Client: The site on this Flavobacteriaceae Hpt domain-containing protein mixes oily side chains with serines, glutamines and histidines, mostly on helices. How does a nanobody cover the oily parts without stranding polar groups away from water?

The target sequence: MVKNDCFSSEIVDLSFLNEHLSFDMEQYSQMISLFLDQSKEKMVELKENVENEDFPAIKATAHFLKSSFTIMGLKSNYLLVEMETESLNGKDIEKINDLFDRVEDNYSKSIDEYKKILAAI

The starting nanobody: QVQLVESGGGLVQAGGSLRLSCAASRSVFFIIEMGWYRQAPGKQRELVADIIPDVITEYADSVKGRFTIARDNAKNTAYLQMNSLKPEDTAVYYCNAIVMSDRISELWGQGTQVTVSS

A model of the two together, with the target as the first chain:
Amino acid sequence: MVKNDCFSSEIVDLSFLNEHLSFDMEQYSQMISLFLDQSKEKMVELKENVENEDFPAIKATAHFLKSSFTIMGLKSNYLLVEMETESLNGKDIEKINDLFDRVEDNYSKSIDEYKKILAAI
Amino acid sequence: QVQLVESGGGLVQAGGSLRLSCAASRSVFFIIEMGWYRQAPGKQRELVADIIPDVITEYADSVKGRFTIARDNAKNTAYLQMNSLKPEDTAVYYCNAIVMSDRISELWGQGTQVTVSS
């Protein structure tokens, strides 16, 4: 059954998924599953890049995750933008570490929320 | 293998217009982002414009008001309309995409030359 009635969340912004995929729950769940599977690898990569103070890699990986976070409505996507900018300009590793910790916290909560949403489909 | 196929480059006089196209060579589950970068001789590659499925667009300051990016999601194609071209817009323009298939991947086109003469 395809619904225009959509999932809602206080944790992630589902507006993109609801607007574009709500009438095809197979694709809705497929996008969530792909994000859950792939984003974990990229978050580990970003953490390693920050630990190694590899600014070009931080920029590239944050940019990649920003696109996924935007589509999936993670509210921490603006922190990835700040990480990308800082890795290019100021290169303040303490600031980058703080930004990453905040991204990681929001990511963990967002992943838990998406797992609940996926189970309800 | 998904490939990005660019077209529409060429030679144009200053003040002229060109329209670049970039199409995915086959269907994928979803295209998250499409955009263009450019690289002039001796310079680093720079973002020109990108679009996250018809919702969020970003432009380099140097092209705002002159360039417009758009997507046709049914055709998996992005377009860059370039108006009021200047000699400093001369560069190789590369299409870029972030796609979902069996993985989330970043793809690059082979590039198309844009030359703006005085």
């Amino acid at each position: 059954m395809v619904k225009n009635d959509c999932f809602s969340s206080e944790i992630v912004d589902l507006s993109f998924l609801n607007e574009h995929l709500s009438f095809d729950m197979e694709q809705y769940s497929q996008m969530i599953s792909l994000f859950l599977d792939q984003s974990k690898e990229k978050m580990v990569e970003l953490k390693e890049n920050v630990e190694n103070e590899d600014f070009p890699a931080i920029k590239a990986t944050a940019h990649f995750l920003k696109s996924s976070f935007t589509i999936m409505g993670l509210k921490s996507n603006y922190l990835l933008v700040e990480m990308e900018t800082e890795s290019l300009n100021g290169k303040d590793i303490e600031k980058i570490n703080d930004l990453f910790d905040r991204v990681e916290d929001n990511y963990s909560k967002s992943i838990d929320e998406y797992k609940k949403i996926l189970a309800a489909i | 293998q998904v490939q990005l196929v660019e077209s529409g480059g060429g030679l144009v006089q200053a003040g002229g217009s060109l329209r670049l196209s970039c199409a995915a060579s086959r269907s994928v589950f979803f295209i998250i982002e499409m955009g263009w970068y450019r690289q002039a001789p001796g310079k680093q590659r720079e973002l020109v414009a990108d679009i996250i499925p018809d919702v969020i667009t970003e432009y380099a300051d140097s092209v705002k008001g002159r360039f417009t990016i758009a997507r046709d999601n049914a055709k998996n194609t992005a377009y860059l309309q370039m108006n009021s071209l200047k000699p400093e817009d001369t560069a190789v323009y590369y299409c870029n995409a972030i796609v979902m298939s069996d993985r989330i991947s970043e793809l690059w086109g082979q590039g198309t030359q844009v030359t703006v003469s005085s």

Consultant: We can examine that swap by swap. All structures and outcomes here are computed by a structural model, so they are plausible but untested. Numbering is sequential along each chain, not an antibody scheme. Swaps are always in the binder, and each step is compared with the best design so far.

Client: What does M100L do in CDR3?

Consultant: It is expected to reduce affinity. Methionine rests against target M31 and L34, whereas leucine keeps only M31, and binder F29 and F30 lose contacts too. The longer, flexible chain probably fits better.

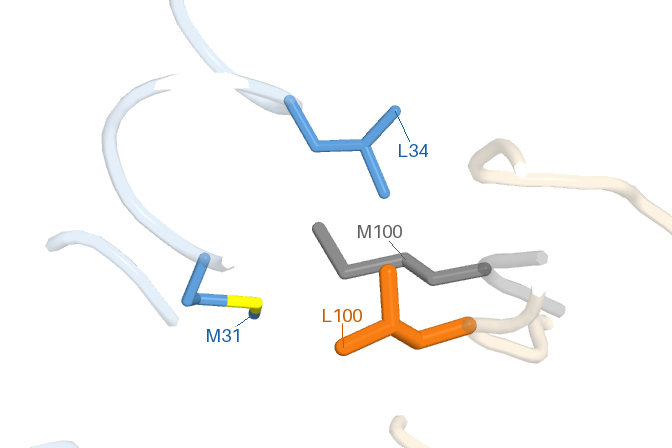
M100L beside target M31 and L34, with the old side chain gray, the new one orange and target residues blue. The close-ups each come from a single predicted structure, whose polar contacts are dashed; the text goes by what most predictions agree on, which may be fewer bonds.

Client: And E33L, in CDR1?

Consultant: This is expected to enhance affinity greatly, and it is carried forward. Leucine gives up glutamate's hydrogen bond to target S67 but still touches that residue, while binder F29, F30 and V55 gain target F23, L21 and H20, respectively. Burying a charge may cost more than the bond repays.

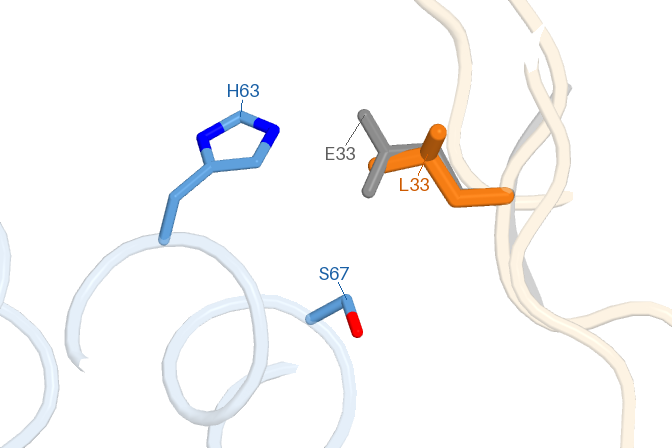
E33L with target H63 and S67.

Client: What about F30Q, in the same loop?

Consultant: Expect a large reduction in affinity. The ring lies among target F16, L21, M31 and I71, and with glutamine the model cannot place the binder reliably. An amide seems ill suited to that oily cluster.

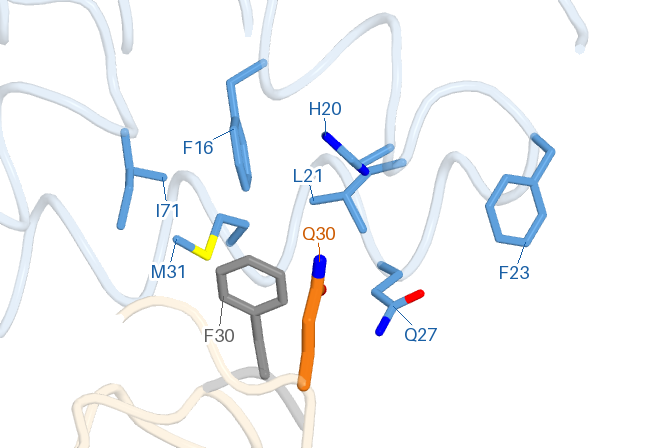
F30Q among target residues including F16, L21, M31 and I71.

Client: How does I52P fare in CDR2?

Consultant: It is expected to reduce affinity sharply. Isoleucine sits against target S67 and T70, while proline leaves no dependable binding arrangement, perhaps because it distorts the loop.

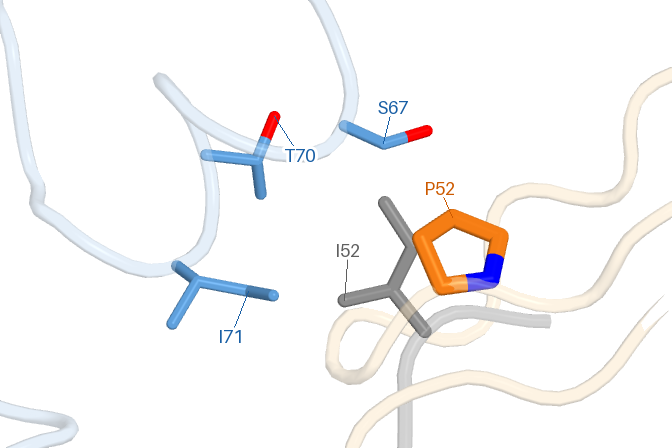
I52P with target S67, T70 and I71.

Client: And I104P, in CDR3?

Consultant: That is expected to enhance affinity, so it joins E33L. Isoleucine's contacts with target Q38 and F64 vanish, and proline makes no lasting ones. Binder D54, however, gains a hydrogen bond to target H20, and binder I32 reaches target S68, so the benefit may be indirect.

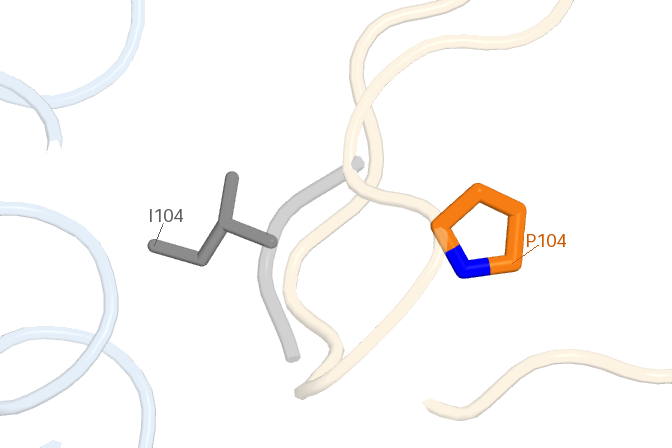
I104P, with the old binder laid onto the new pose and no target residue close enough to draw.

Client: What happens with I98Q, also in CDR3?

Consultant: Affinity is expected to stay about the same, and the swap is not kept. Glutamine preserves contact with target F64 and adds hydrogen bonds to its backbone and to target S68. Binder I32 and L33 lose their serine contacts, possibly offsetting that.

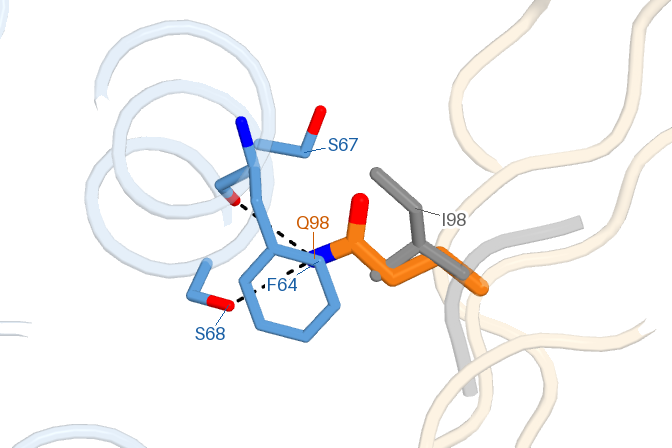
I98Q with target F64, S67 and S68.

Client: Suppose L33E restores the glutamate?

Consultant: That is expected to reduce affinity. Where leucine simply touches target S67, glutamate hydrogen-bonds to it and to target H63, but binder F29 loses target F23 and binder I52 loses target I71. Again, the bonds apparently fail to pay for the charge.

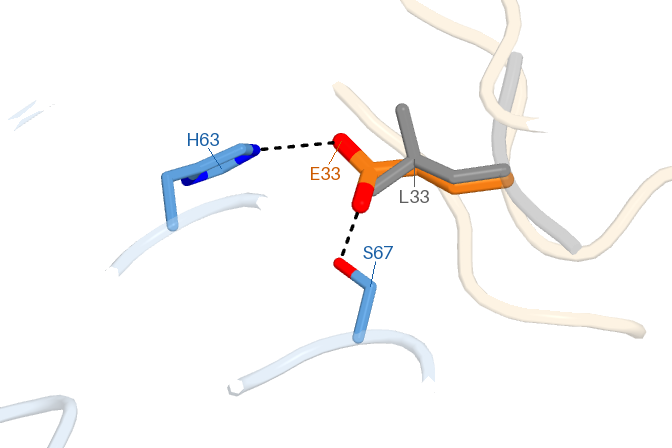
L33E with target H63 and S67.

Client: What about F29L+L33I+M100L?

Consultant: A steep reduction in affinity is expected. Before, binder F29 and M100 share target M31 and L34, and binder L33 touches target S67; afterward, no convincing complex emerges. Trimming both large side chains may undermine the hydrophobic contact, but the swaps cannot be separated here.

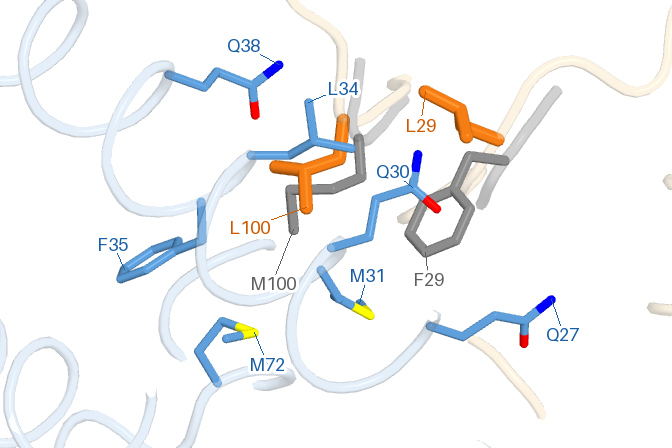
M100L and F29L near target residues including M31, L34 and F35.

Client: And P53L+I98Q+P104I?

Consultant: Together they are expected to enhance affinity. In CDR2, L53 keeps target F16 and trades target I71 for L21. Binder Q98 hydrogen-bonds to target S68 and the F64 backbone, and the restored I104 bonds through its backbone to target Q38. No single swap can take the credit from this step. The best design so far becomes E33L+P53L+I98Q.

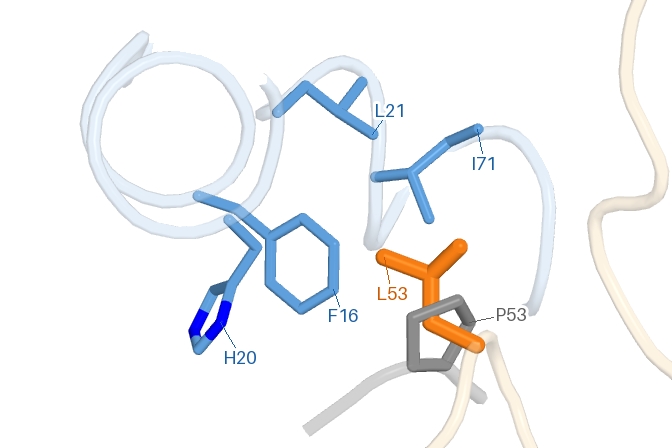
P53L with target F16, H20, L21 and I71.

Client: What follows from F29L+I52R+S101A?

Consultant: Affinity is expected to fall substantially. Binder L29 misses target F23, which phenylalanine reaches. Arginine at 52 loses target T70 and brings positive charge near target K66, while CDR3 position 101 only grazes the target either way. Lost packing and repulsion could both contribute.

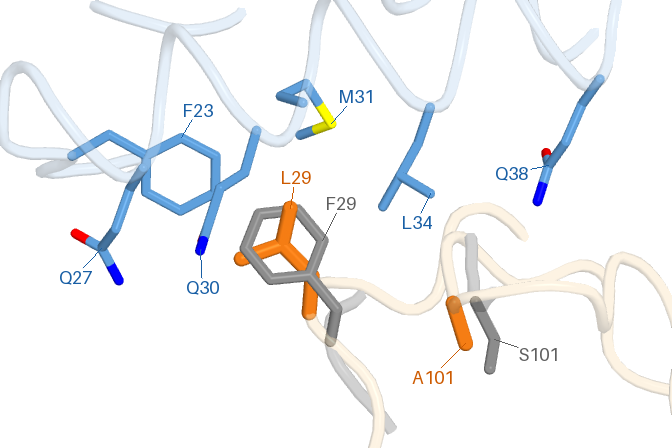
F29L and S101A near target residues including F23, L34 and Q38.

Client: How about D50P, in CDR2?

Consultant: The swap is expected to reduce affinity. Aspartate hydrogen-bonds to target H63, which proline hardly touches, and binder L53 loses target L21. Both the missing bond and a constrained backbone may matter.

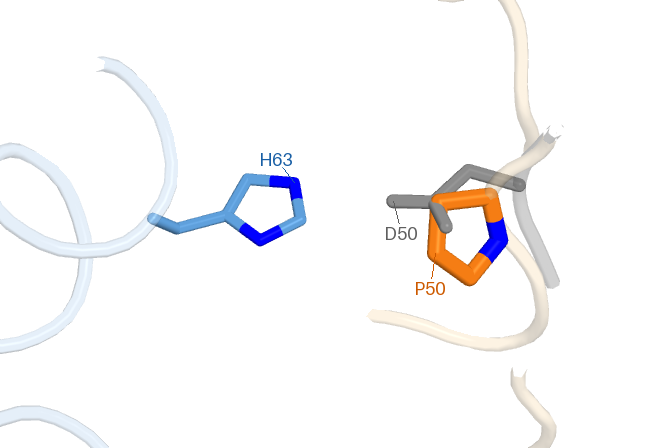
D50P with target H63.

Client: F29Y adds just a hydroxyl. What does it do?

Consultant: It is expected to reduce affinity. Phenylalanine lies against target F23, Q27, Q30, M31 and L34, but tyrosine holds none of them consistently. The spot may have no room or partner for a hydroxyl.

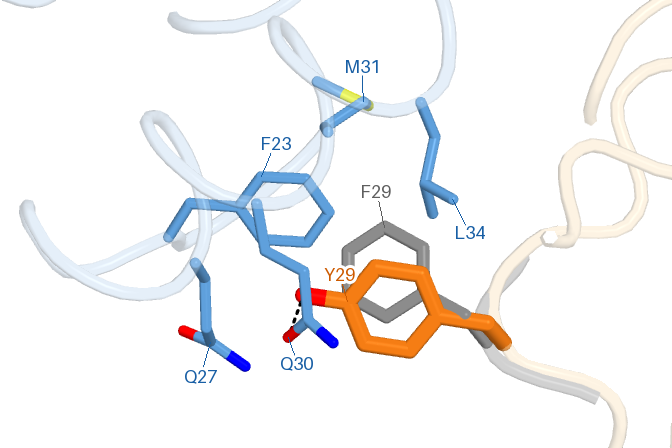
F29Y with target F23, Q27, Q30, M31 and L34.

Client: And L53E?

Consultant: Reduced affinity is expected. Glutamate retains target F16 but loses L21, and several CDR3 contacts shift. A carboxylate is probably a poor neighbor for these nonpolar residues.

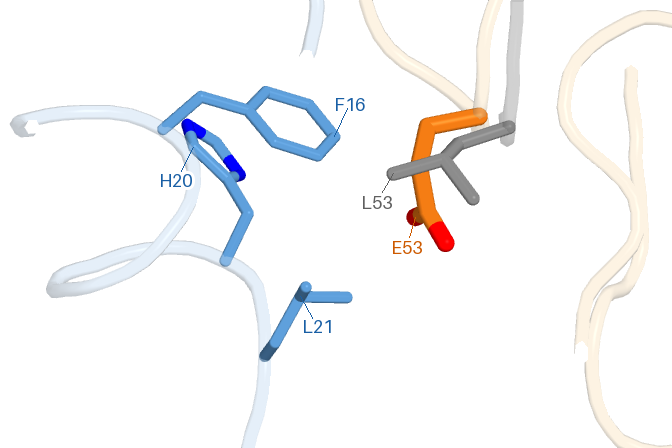
L53E with target F16, H20 and L21.

Client: What comes of F30S+Q98N+M100F?

Consultant: The combination is expected to reduce affinity heavily. The model no longer settles on a placement. Serine removes the ring against target L21, F23, M31 and I71, asparagine may fall short of target S68, and phenylalanine may crowd target M31 and L34. Their shares are unknown.

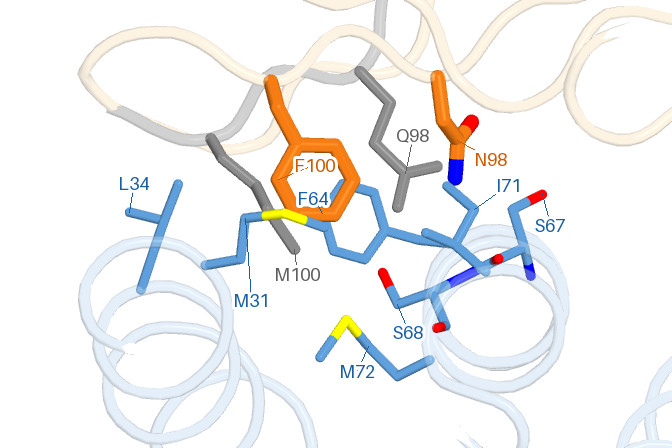
M100F and Q98N near target residues including M31, L34, F64 and S68.

Client: And L33Y+E58S+S105Y?

Consultant: These are expected to reduce affinity markedly. Binder Y33 gains a hydrogen bond to target H63, but binder D50 loses its own. Serine at CDR2 position 58 gives up the salt bridge to target K66, and tyrosine at CDR3 position 105 loses serine's contacts with target Q38 and F64. Any of these might contribute.

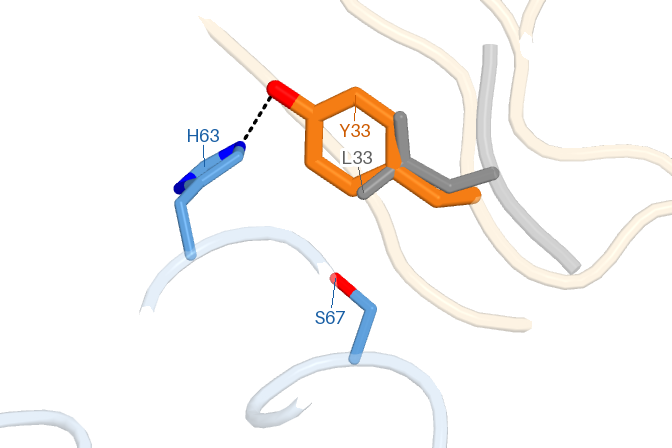
L33Y with target H63 and S67.

Client: What if Q98I brings the isoleucine back?

Consultant: Expect a large reduction in affinity. Contact with target F64 survives, but glutamine's hydrogen bonds go, as do the backbone bonds from binder V99 and I104 to target Q38. Glutamine seems to anchor CDR3 here. Since it makes little difference alongside P53 and P104, its value appears to depend on context.

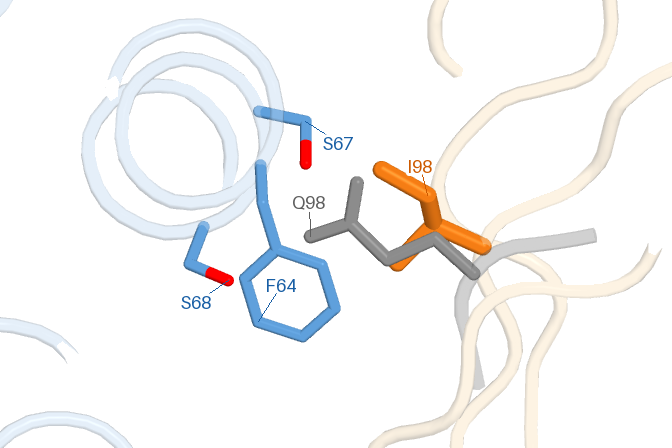
Q98I with target F64, S67 and S68.

Client: What about S101K?

Consultant: It is expected to reduce affinity considerably. Serine skims target L34 and Q38, and lysine skims target Q30 and L34, which explains little. The effect may be indirect, since binder V99 loses its bond to target Q38 and binder M100 loses target F35.

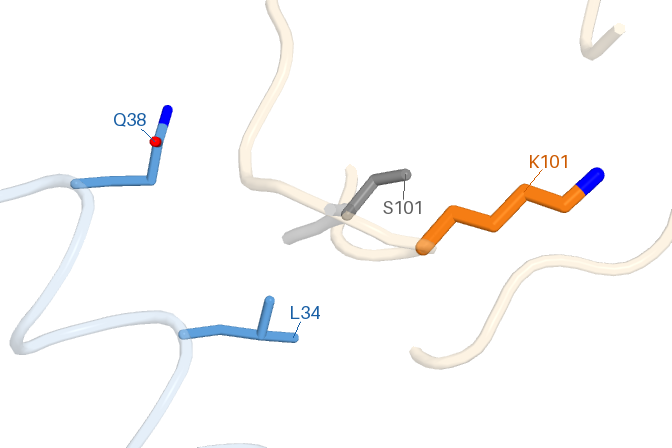
S101K with target L34 and Q38.

Client: And F29L by itself?

Consultant: Alone, it is expected to reduce affinity. Leucine keeps no stable hold on the patch from target F23 to L34, and binder I104 and S105 lose target Q38. The broad ring probably fills this surface better.

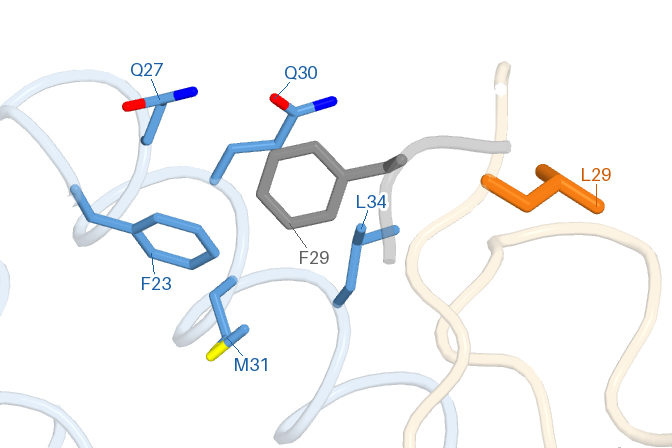
F29L with target F23, Q27, Q30, M31 and L34.

Client: Which design is best overall?

Consultant: E33L+P53L+I98Q, which is expected to enhance affinity greatly over the start and has a confidently modelled interface.

Its sequence: QVQLVESGGGLVQAGGSLRLSCAASRSVFFIILMGWYRQAPGKQRELVADIILDVITEYADSVKGRFTIARDNAKNTAYLQMNSLKPEDTAVYYCNAQVMSDRISELWGQGTQVTVSS

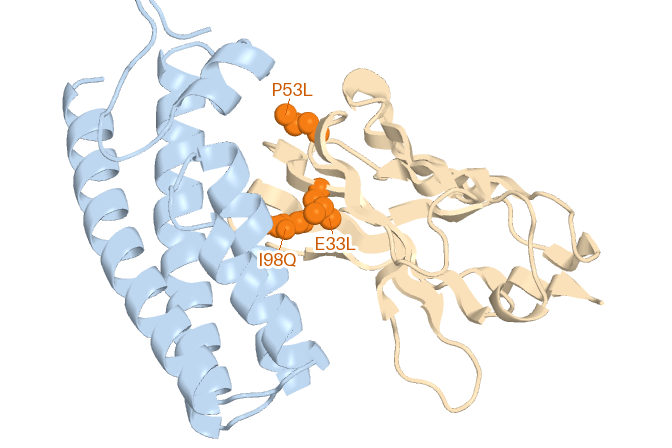
The whole final complex, with the target pale blue, the binder pale orange and side chains that differ from the start as orange spheres.

Client: So what does this target want from a binder?

Consultant: The predictions favor nonpolar cover over target F16, L21, F23, M31, L34 and I71, from phenylalanines at binder positions 29 and 30, leucine at 53 and methionine at 100. Near target S67, they prefer leucine at 33 and isoleucine at 52.

They also favor well-placed polar partners: binder Q98 for target S68 and the F64 backbone, binder D50 for target H63, the CDR3 backbone for target Q38 and, less certainly, binder E58 for target K66.

They argue against glutamate at 33 or 53, leucine or tyrosine at 29, glutamine at 30, leucine at 100, lysine at 101, and proline at 50 or 52. An added hydrogen bond appears worthwhile only when the surrounding packing holds.